Nanobody edits against Fusobacterium serine hydroxymethyltransferase

The target was serine hydroxymethyltransferase from Fusobacterium, possibly a single domain of it.

Target sequence: MKWKNKDNGGDIMIKDLKAQAEKAINEVNFRYSRGMKFFLEDLMAVQVCLNETNYSSFKGYLSNKLQNEKIAVPTWINGKKGFMKKY

Starting nanobody (VHH), numbered sequentially along the chain: EVQLVESGGGLVQPGGSLRLSCAASDYDSDIFLMGWYRQAPGKGREFVAAIFIGGSTAYADSVKGRFTISRDNSKNTVYLQMNSLRAEDTAVYYCAANERGSPRPTYWGQGTQVTVSS

Structure prediction before any mutation:
């Protein structure tokens, strides 16, 4: 069931998702050491987490940026897919 | 399995306050978001407030400025402080938690009744 109805989580513009992904990239670059493991959810704003489409789009977009810009690579963390800071 | 137990509901007069609590039954490193939803008689369930494991919060427009969500880091417990209560806040309030990888709440509590009446 889509849970978004009249709450404040449903209307994030794609450019706002890209801006939030840029903030996430900066967090990883600035605050994460080489080898640090993390989940993409750790980098989401709460409003993104409240909408299934925004959640999935943000995860896809951020995952692609981390890998294409050679910042982090997929890794396993306790049986779940996460990322590890490489560079 | 995470179990969520709500408490703190009750009957209160308009303008009054209540504090709801939601205790998670054990540590689950996969939980990244906890929140509150409510369902009034004859209505669908609606979002009220959520708190991210890192402390960021979000609120429904109808409760902004009146309700505050917070988290006790030492007890894996989430609170909803409800001030300036109105008749339209009457509902069953449900605690919910999201696991990483899931786009929707994975766990739900049984609910606690909040009734705002003269």
């Amino acid at each position: 069931m889509k849970w978004k109805n009249k709450d404040n989580g449903g209307d994030i513009m794609i450019k706002d998702l890209k801006a939030q992904a840029e903030k996430a990239i900066n967090e990883v670059n600035f605050r994460y050491s080489r080898g640090m493991k993390f989940f993409l959810e750790d980098l989401m704003a709460v409003q993104v987490c409240l909408n299934e489409t925004n959640y999935s789009s943000f995860k896809g977009y951020l995952s692609n940026k981390l890998q294409n810009e050679k910042i982090a690579v997929p890794t396993w963390i306790n049986g779940k897919k996460g990322f590890m800071k490489k560079y | 399995e995470v179990q969520l137990v709500e408490s703190g509901g009750g009957l209160v007069q308009p303008g009054g306050s209540l504090r709801l609590s939601c205790a998670a039954s054990d540590y689950d490193s996969d939980i990244f978001l906890m929140g509150w939803y409510r369902q009034a008689p004859g209505k669908g369930r609606e979002f009220v407030a959520a708190i991210f494991i890192g402390g960021s919060t979000a609120y429904a427009d109808s409760v902004k400025g009146r309700f505050t969500i917070s988290r006790d880091n030492s007890k894996n417990t989430v609170y909803l402080q409800m001030n300036s209560l109105r008749a339209e806040d009457t509902a069953v309030y449900y605690c919910a938690a999201n696991e990483r990888g899931s786009p929707r709440p994975t766990y739900w509590g049984q609910g606690t009744q909040v009734t705002v009446s003269s």

All structures and outcomes here were computed, and none was measured in an experiment.

The first mutant changed the nanobody's CDR3: arginine 100 to tyrosine, serine 102 to threonine and arginine 104 to leucine. Arg100 had lain against the target's Phe39 and Glu41 and paired with its Asp42, while Ser102 grazed Tyr55 and Arg104 formed a salt bridge with Glu52. Once these edits were introduced, predicted binding weakened. The mutant could not be placed reliably, perhaps because it offered less positive charge to an acidic surface.

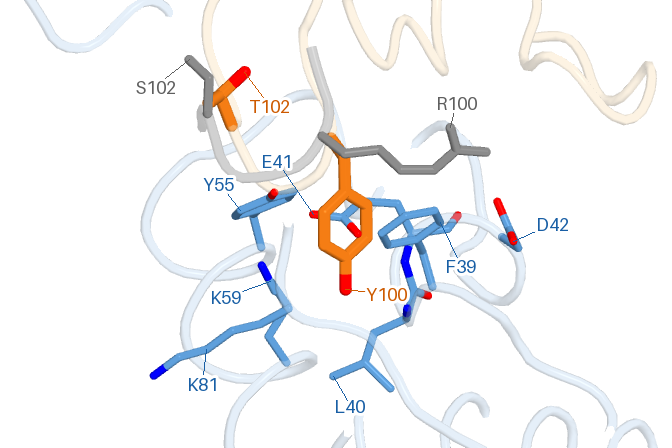
Arginine 100 to tyrosine and serine 102 to threonine, laid onto the earlier pose near target Phe39, Asp42 and Tyr55, with old side chains gray, new ones orange and target residues blue. In every panel, a dashed line is a polar contact in that particular model; the discussion ignores those that don't recur across predictions.

Next came phenylalanine 52 to tryptophan in CDR2, with glycine 101 to valine and arginine 104 to valine in CDR3. Phe52 had packed against the target's Asp42 and Val46, Gly101 made backbone hydrogen bonds to Glu41 and Tyr55, and Arg104 paired with Glu52. In this variant, modelled recognition was poorer. Its pose was uncertain, though a branched valine could have strained the loop at 101.

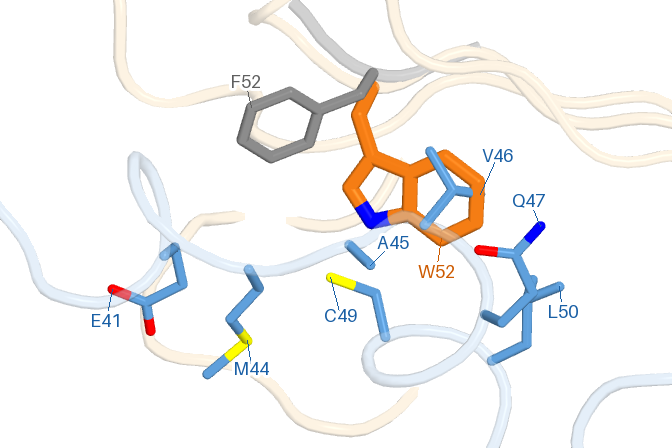
Phenylalanine 52 to tryptophan, laid onto the earlier pose near target Met44, Val46 and Cys49.

Another CDR3 mutant combined glycine 101 to glutamate, serine 102 to lysine and arginine 104 to lysine, at positions that had met the target's Glu41, Tyr55 and Glu52. With these edits, computed binding came out weaker than for the running best, still the starting design. No dependable pose emerged. Glutamate may have been repelled by the target's Glu41.

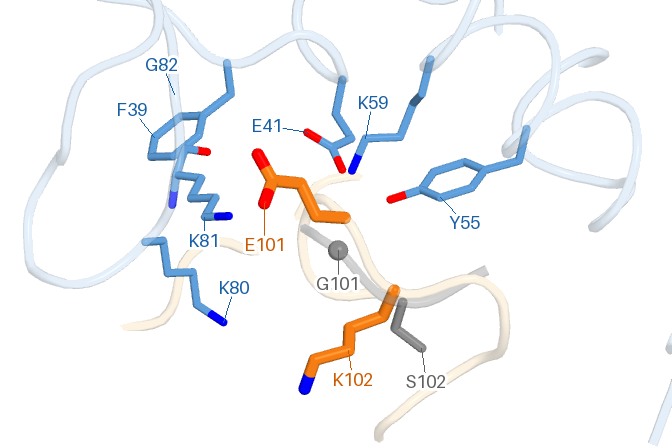
Glycine 101 to glutamate and serine 102 to lysine, overlaid on the earlier pose near target Glu41, Tyr55 and Lys80.

Leucine 33 to isoleucine in CDR1 was paired with serine 102 to isoleucine. Leu33 had rested on the target's helical Val46, and Ser102 had brushed Tyr55. When both were introduced, predicted binding fell. The complex was too uncertain to give contacts, but both edits added branching next to the backbone, which these loops may tolerate badly.

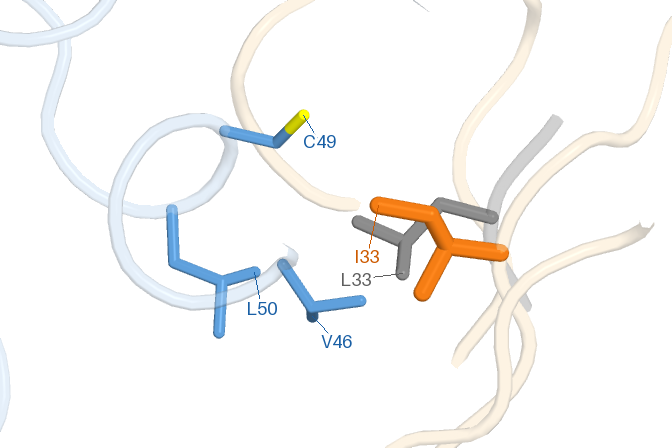
Leucine 33 to isoleucine beside target Val46, Cys49 and Leu50.

Phenylalanine 32 to tyrosine in CDR1 came with alanine 58 to histidine in CDR2. Phe32 had packed against the target's Glu41 and Cys49, and Ala58 against Val46 and Gln47. This variant was predicted to recognize the target less well. It had no trustworthy pose, so crowding by either larger side chain was only a guess.

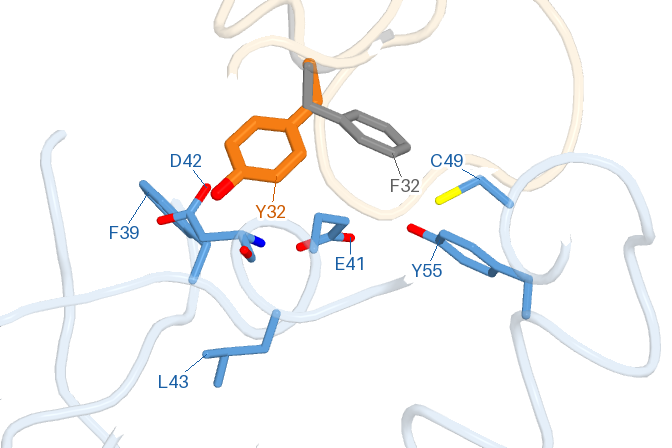
Phenylalanine 32 to tyrosine, overlaid on the earlier pose near target Glu41 and Cys49.

The next mutant carried threonine 57 to leucine and tyrosine 59 to threonine in CDR2, plus glycine 101 to asparagine. Thr57 had skimmed the target's Val46 and Gln47, Tyr59 had skimmed Asn8, and Gly101 bonded through its backbone to Glu41 and Tyr55. With these edits, modelled binding came out far stronger, and all were carried forward in a new running best.

Asn101 kept those bonds, packed against the target's strand residues Lys80 and Lys81, and hydrogen-bonded to the Lys81 backbone. The nanobody's Glu99 gained a salt bridge to Lys80 and its Ser102 a backbone bond to Tyr55, while Tyr37 and Pro105 left the target's Trp3. Leu57 only grazed Val46 and Thr59 made no steady contact, so anchoring CDR3 to the strand was the likeliest explanation, although no mutant isolated it.

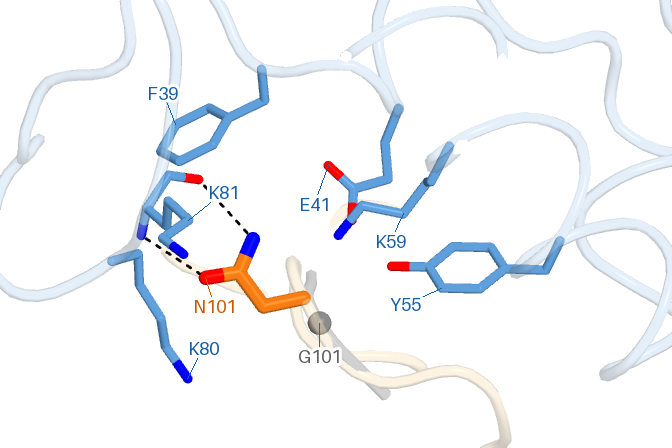
Glycine 101 to asparagine among target Glu41, Tyr55, Lys80 and Lys81.

Phenylalanine 32 to tryptophan, leucine 33 to isoleucine and phenylalanine 52 to leucine followed. Phe32 had lain on the target's Glu41 and Cys49, Leu33 lightly on Val46, Cys49 and Leu50, and Phe52 on Met44, Ala45, Val46 and Cys49. Once these were introduced, predicted binding weakened greatly. No reliable pose remained, possibly because so much of the packing around Cys49 was reshaped at once.

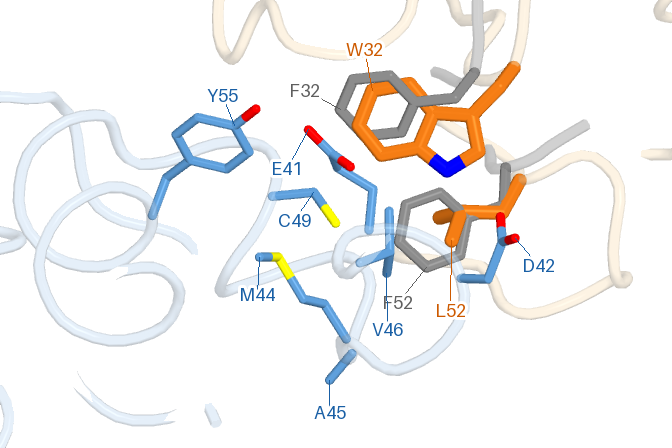
Phenylalanine 52 to leucine and phenylalanine 32 to tryptophan near target Glu41, Val46 and Cys49.

Phenylalanine 52 to lysine was then combined with proline 103 to phenylalanine in CDR3. Phe52 had covered the target's Met44 to Val46 and Cys49, and Pro103 had sat against Glu52 and Tyr55. In this variant, computed recognition was better, and it became the running best.

Lys52 hydrogen-bonded to the target's backbone at Glu41, Asp42 and Met44 while still packing on Val46. Phe103 spread across Cys49, Leu50, Asn51, Glu52 and Tyr55. The nanobody's Leu33 settled onto Val46, though Asn101 lost its bond to Tyr55. Lysine's amine suits exposed backbone carbonyls and a ring buries more surface than proline, so either edit could have helped.

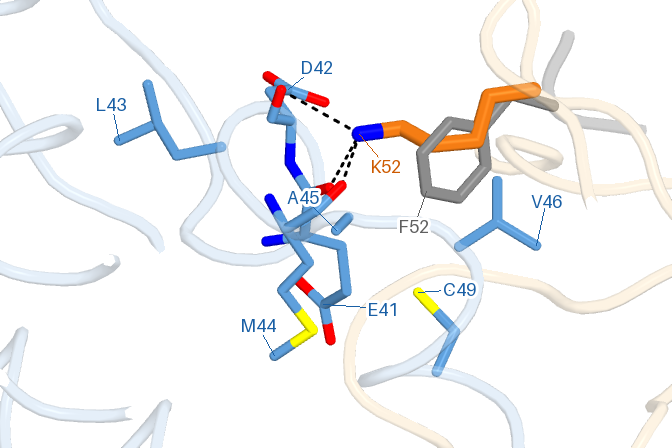
Phenylalanine 52 to lysine beside target Glu41, Asp42, Met44 and Val46.

The following mutant made lysine 52 to asparagine, leucine 57 to isoleucine and phenylalanine 103 to leucine. Lys52 had bonded to the target's backbone, Leu57 had brushed Val46 and Gln47, and Phe103 had covered Cys49 to Glu52 and Tyr55. With these edits, expected binding came out far weaker than for the running best. The pose was unresolved, but asparagine probably lacked lysine's reach, and leucine the ring's breadth.

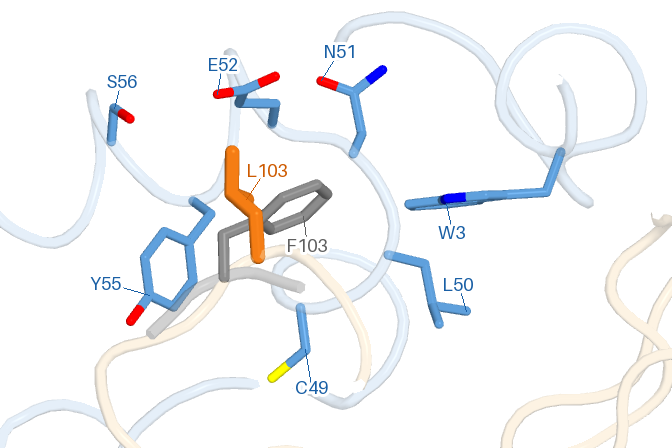
Phenylalanine 103 to leucine, laid onto the earlier pose near target Leu50, Glu52 and Tyr55.

Lysine 52 to methionine and serine 56 to leucine in CDR2 came with arginine 100 to tryptophan. Lys52 had bonded to the target's backbone, Ser56 had grazed Val46, and Arg100 had met Phe39, Glu41 and Asp42. When they were introduced, predicted binding dropped sharply. Met52 packed on the target's Met44 and Val46 without hydrogen bonds, Leu56 hardly touched them, and Trp100 kept its neighbours but not the salt bridge. Methionine has roughly lysine's length, which suggested that the missing amine mattered.

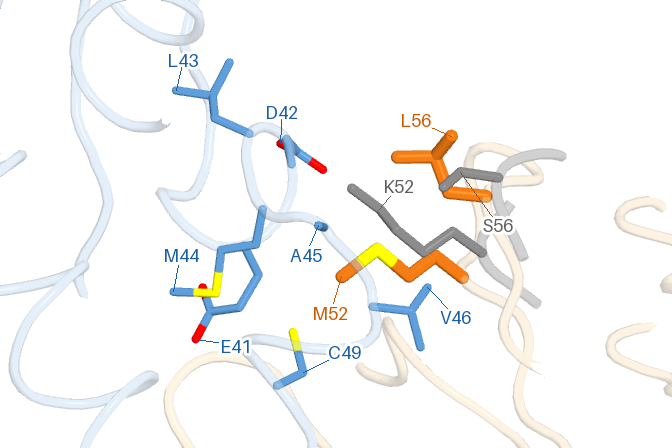
Lysine 52 to methionine and serine 56 to leucine near target Asp42, Met44 and Val46.

Phenylalanine 32 to arginine was tried with asparagine 101 to tryptophan. Phe32 had packed against the target's Glu41 and Cys49, and Asn101 had linked Glu41 with Lys80 and Lys81. In this variant, modelled recognition was much poorer. Arg32 paired with the target's Asp42, and Trp101 lay on Phe39, Glu41 and Lys80 without asparagine's hydrogen bonds. The nanobody's Asp30 and Glu99 both lost Lys80, so the new contacts apparently could not repay a loosened hold on the strand.

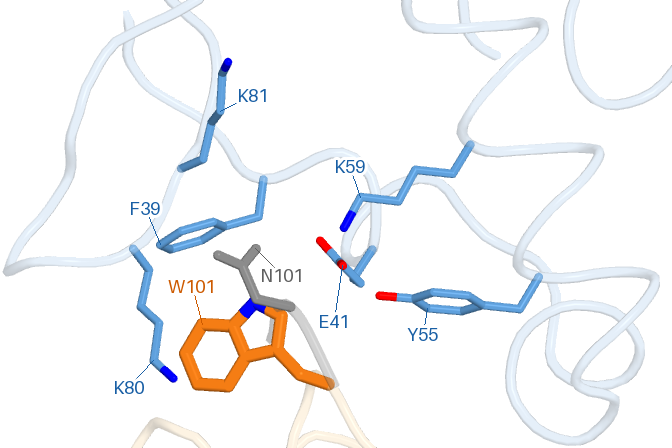
Asparagine 101 to tryptophan among target Phe39, Glu41, Lys80 and Lys81.

Next were phenylalanine 32 to tryptophan, threonine 59 to isoleucine and arginine 104 to aspartate. Phe32 had touched the target's Glu41 and Cys49, Thr59 nothing steadily, and Arg104 had paired with Glu52. With these edits, computed binding came out weaker than for the running best. Trp32 kept the same partners and Ile59 found none, while Asp104 merely brushed the target's Trp3. The broken salt bridge was the most evident likely cost.

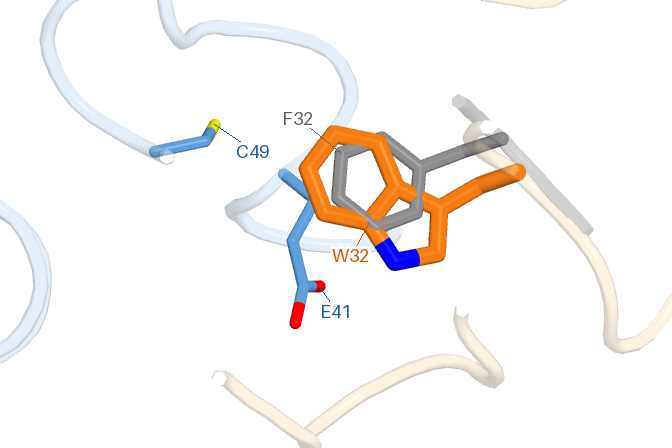
Phenylalanine 32 to tryptophan against target Glu41 and Cys49.

Threonine 59 to tyrosine accompanied asparagine 101 to aspartate and serine 102 to threonine. Thr59 had been free of the target, Asn101 had bonded to Glu41 and Lys81, and Ser102 to Tyr55. Once these were introduced, predicted binding weakened greatly. Tyr59 stayed free, and Thr102 lost the backbone bond. Asp101 gained a salt bridge to the target's Lys59 but left the strand and put negative charge beside Glu41. Asparagine's amide can donate a hydrogen bond where aspartate's carboxylate cannot, which may explain part of the loss.

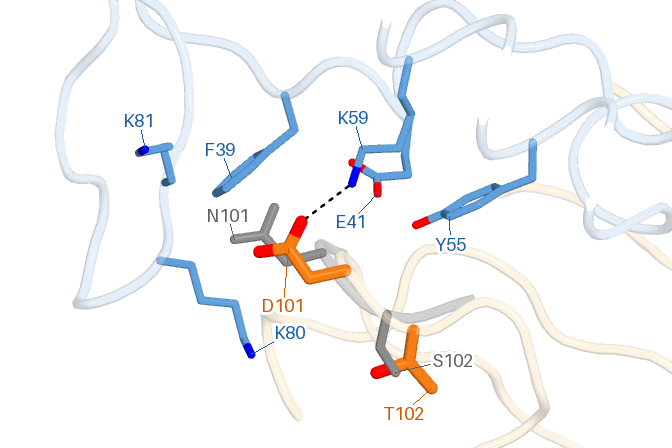
Asparagine 101 to aspartate and serine 102 to threonine near target Glu41, Tyr55 and Lys59.

Alanine 58 to valine, threonine 59 to leucine and asparagine 101 to histidine came together. Ala58 had rested on the target's Val46 and Gln47, Thr59 had no steady partner, and Asn101 had spanned Glu41, Lys80 and Lys81. This variant was predicted to recognize the target much less well. Val58 and His101 kept the old contacts, His101 added a bond to Tyr55, and Leu59 stayed free. The nanobody's Glu99 lost Lys80 and its Phe103 lost Leu50, but the contacts did not fully explain so large a drop.

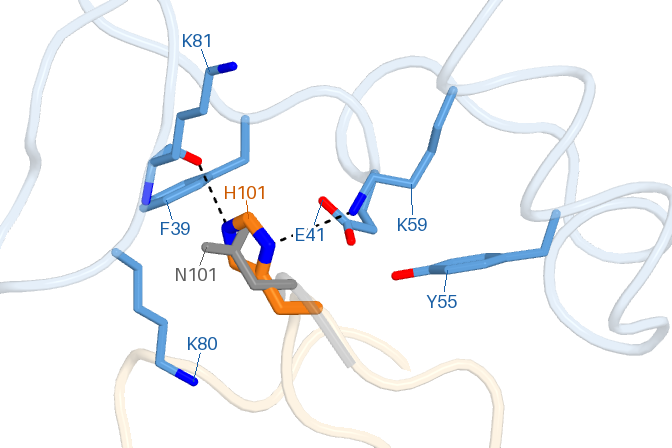
Asparagine 101 to histidine among target Glu41, Tyr55, Lys80 and Lys81.

Aspartate 28 to threonine in CDR1 was combined with asparagine 98 to lysine and arginine 100 to phenylalanine in CDR3. Asp28 and Asn98 had made no steady contact, while Arg100 had packed on the target's Phe39 and Glu41 and paired with Asp42. With these edits, modelled binding came out stronger, and all were kept in the running best.

Thr28 stayed clear of the target and Lys98 only grazed Cys49. Phe100 gave up the salt bridge, kept the packing and added a backbone hydrogen bond to the target's Lys80. Its ring may have suited Phe39, and the added lysine may have preserved positive charge near the acidic helix, but the contributions could not be separated.

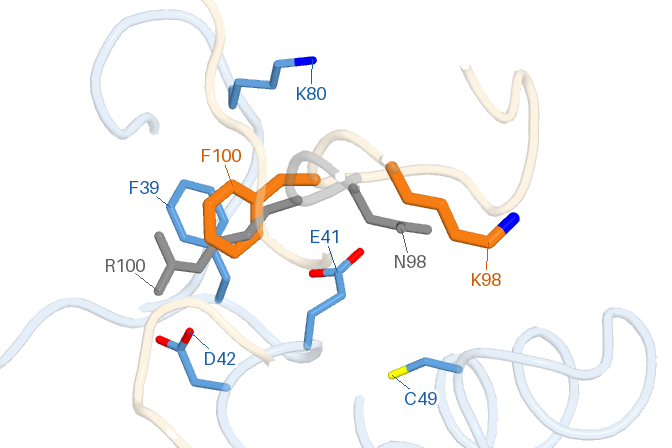
Arginine 100 to phenylalanine and asparagine 98 to lysine near target Phe39, Glu41, Cys49 and Lys80.

Phenylalanine 100 to glycine was paired with serine 102 to leucine. Phe100 had engaged the target's Phe39, Glu41 and Lys80, and Ser102 had bonded to Tyr55. When both were introduced, predicted binding fell steeply. No credible pose was found. Glycine removed the packing side chain and probably loosened the loop, and leucine may have been too large at 102.

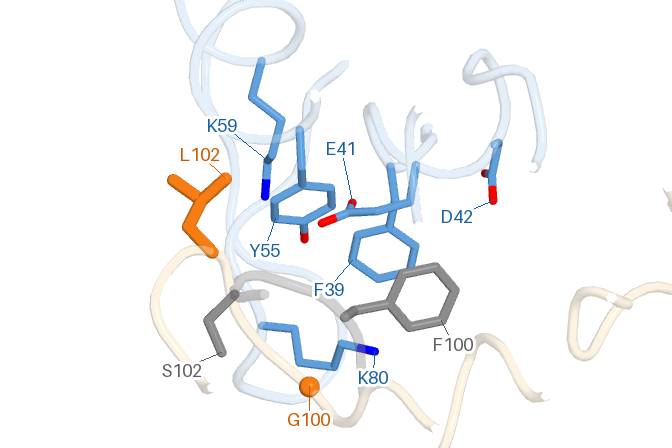
Phenylalanine 100 to glycine and serine 102 to leucine near target Phe39, Tyr55 and Lys80.

Another mutant made alanine 58 to arginine, phenylalanine 100 to tyrosine and phenylalanine 103 to arginine. These positions had packed, respectively, on the target's Val46 and Gln47, on Phe39 and Glu41, and on Leu50 to Glu52 and Tyr55. In this variant, computed recognition was far poorer. It could not be placed with confidence, plausibly because long charged side chains had landed on partly hydrophobic surfaces.

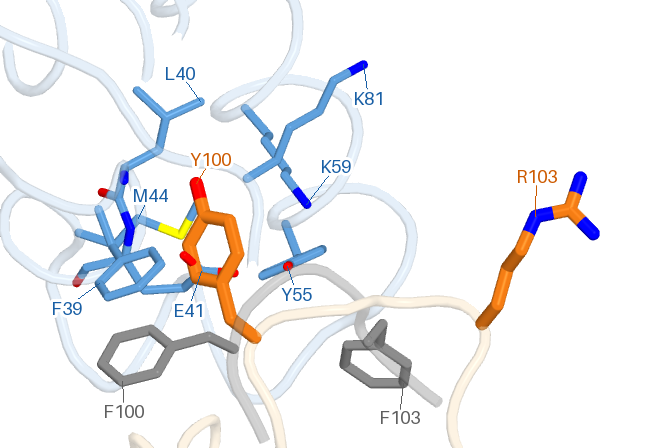
Phenylalanine 100 to tyrosine and phenylalanine 103 to arginine, overlaid on the earlier pose near target Phe39, Glu41 and Tyr55.

Aspartate 30 to serine and phenylalanine 32 to valine in CDR1 came with lysine 98 to serine. Asp30 had lain against the target's Lys80, Phe32 against Glu41 and Cys49, and Lys98 lightly against Cys49. With these edits, expected binding came out far weaker than for the running best. None of the shorter side chains held a steady contact. Despite some new CDR3 contacts, Glu99 lost its salt bridge to the target's Lys80 and Asn101 its bond to Lys81, suggesting that the replaced residues had helped to brace that loop.

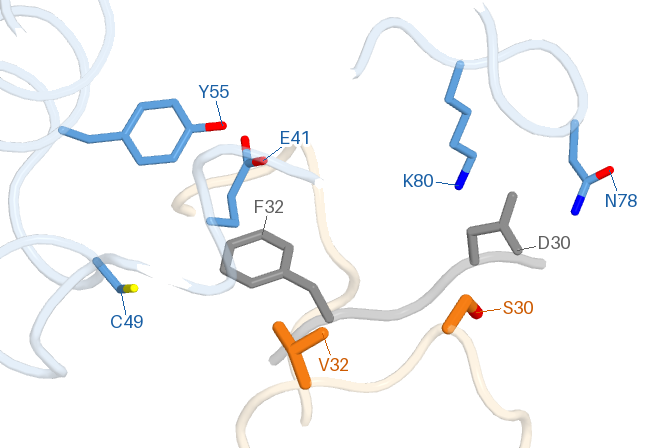
Phenylalanine 32 to valine and aspartate 30 to serine near target Glu41, Cys49 and Lys80.

Phenylalanine 32 to serine was combined with arginine 104 to asparagine. Phe32 had packed on the target's Glu41 and Cys49, and Arg104 had paired with Glu52. Once these were introduced, predicted binding weakened. Ser32 only skimmed Glu41, and Asn104 only Trp3. A new salt bridge from the nanobody's Lys98 to the target's Glu41 apparently did not offset the lost ring and charge pair.

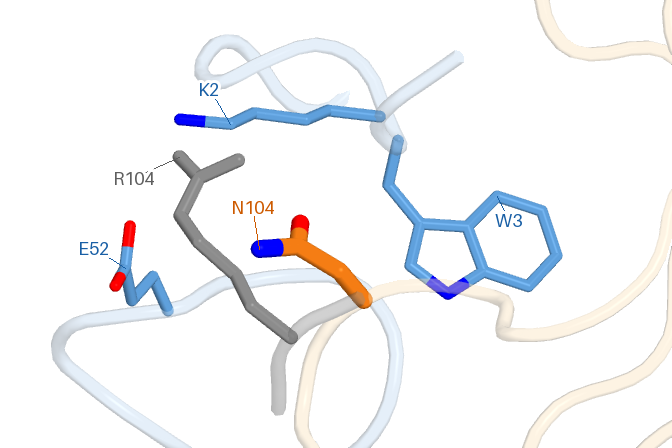
Arginine 104 to asparagine near target Trp3 and Glu52.

The best design overall carried Thr28, Lys52, Leu57, Thr59, Lys98, Phe100, Asn101 and Phe103. It was predicted to bind far better than the start, and its modelled interface was confident.

Final sequence: EVQLVESGGGLVQPGGSLRLSCAASDYTSDIFLMGWYRQAPGKGREFVAAIKIGGSLATADSVKGRFTISRDNSKNTVYLQMNSLRAEDTAVYYCAAKEFNSFRPTYWGQGTQVTVSS

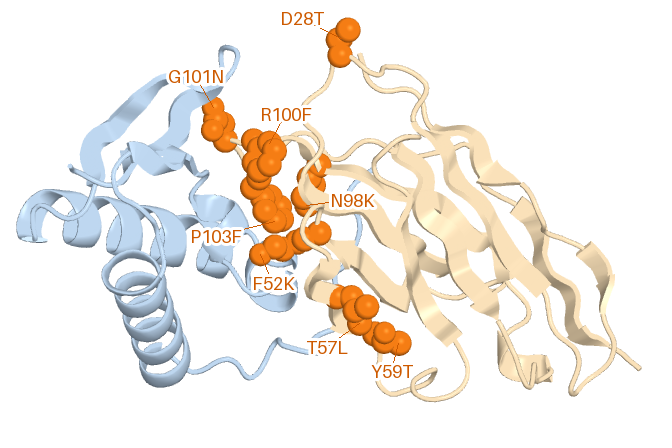
The final complex, with the target pale blue, the nanobody pale orange and side chains that differ from the start as orange spheres.

The predictions favored a CDR3 that tied the target's helices to its strand. That meant phenylalanine at 100 against the target's Phe39, a compact neutral asparagine at 101 between Glu41 and Lys81, glutamate at 99 for Lys80, and a small serine at 102 by Tyr55. A broad ring at 103 covered the target's Leu50 to Tyr55, and arginine at 104 paired with its Glu52.

Outside CDR3, they favored lysine at 52 for the target's backbone around Asp42, phenylalanine at 32 against Glu41 and Cys49, and aspartate at 30 beside Lys80. The nanobody's Leu33 and Ala58 packed on the target's Val46, while framework Tyr37 and Phe47 met its Trp3 and Leu50.

The predictions disfavored acidic or bulky side chains at 101, anything larger at 58 or 102, and replacing the nanobody's Phe32, Lys52, Phe103 or Arg104. Every mutant combined several edits, so these preferences remained inferences about individual positions.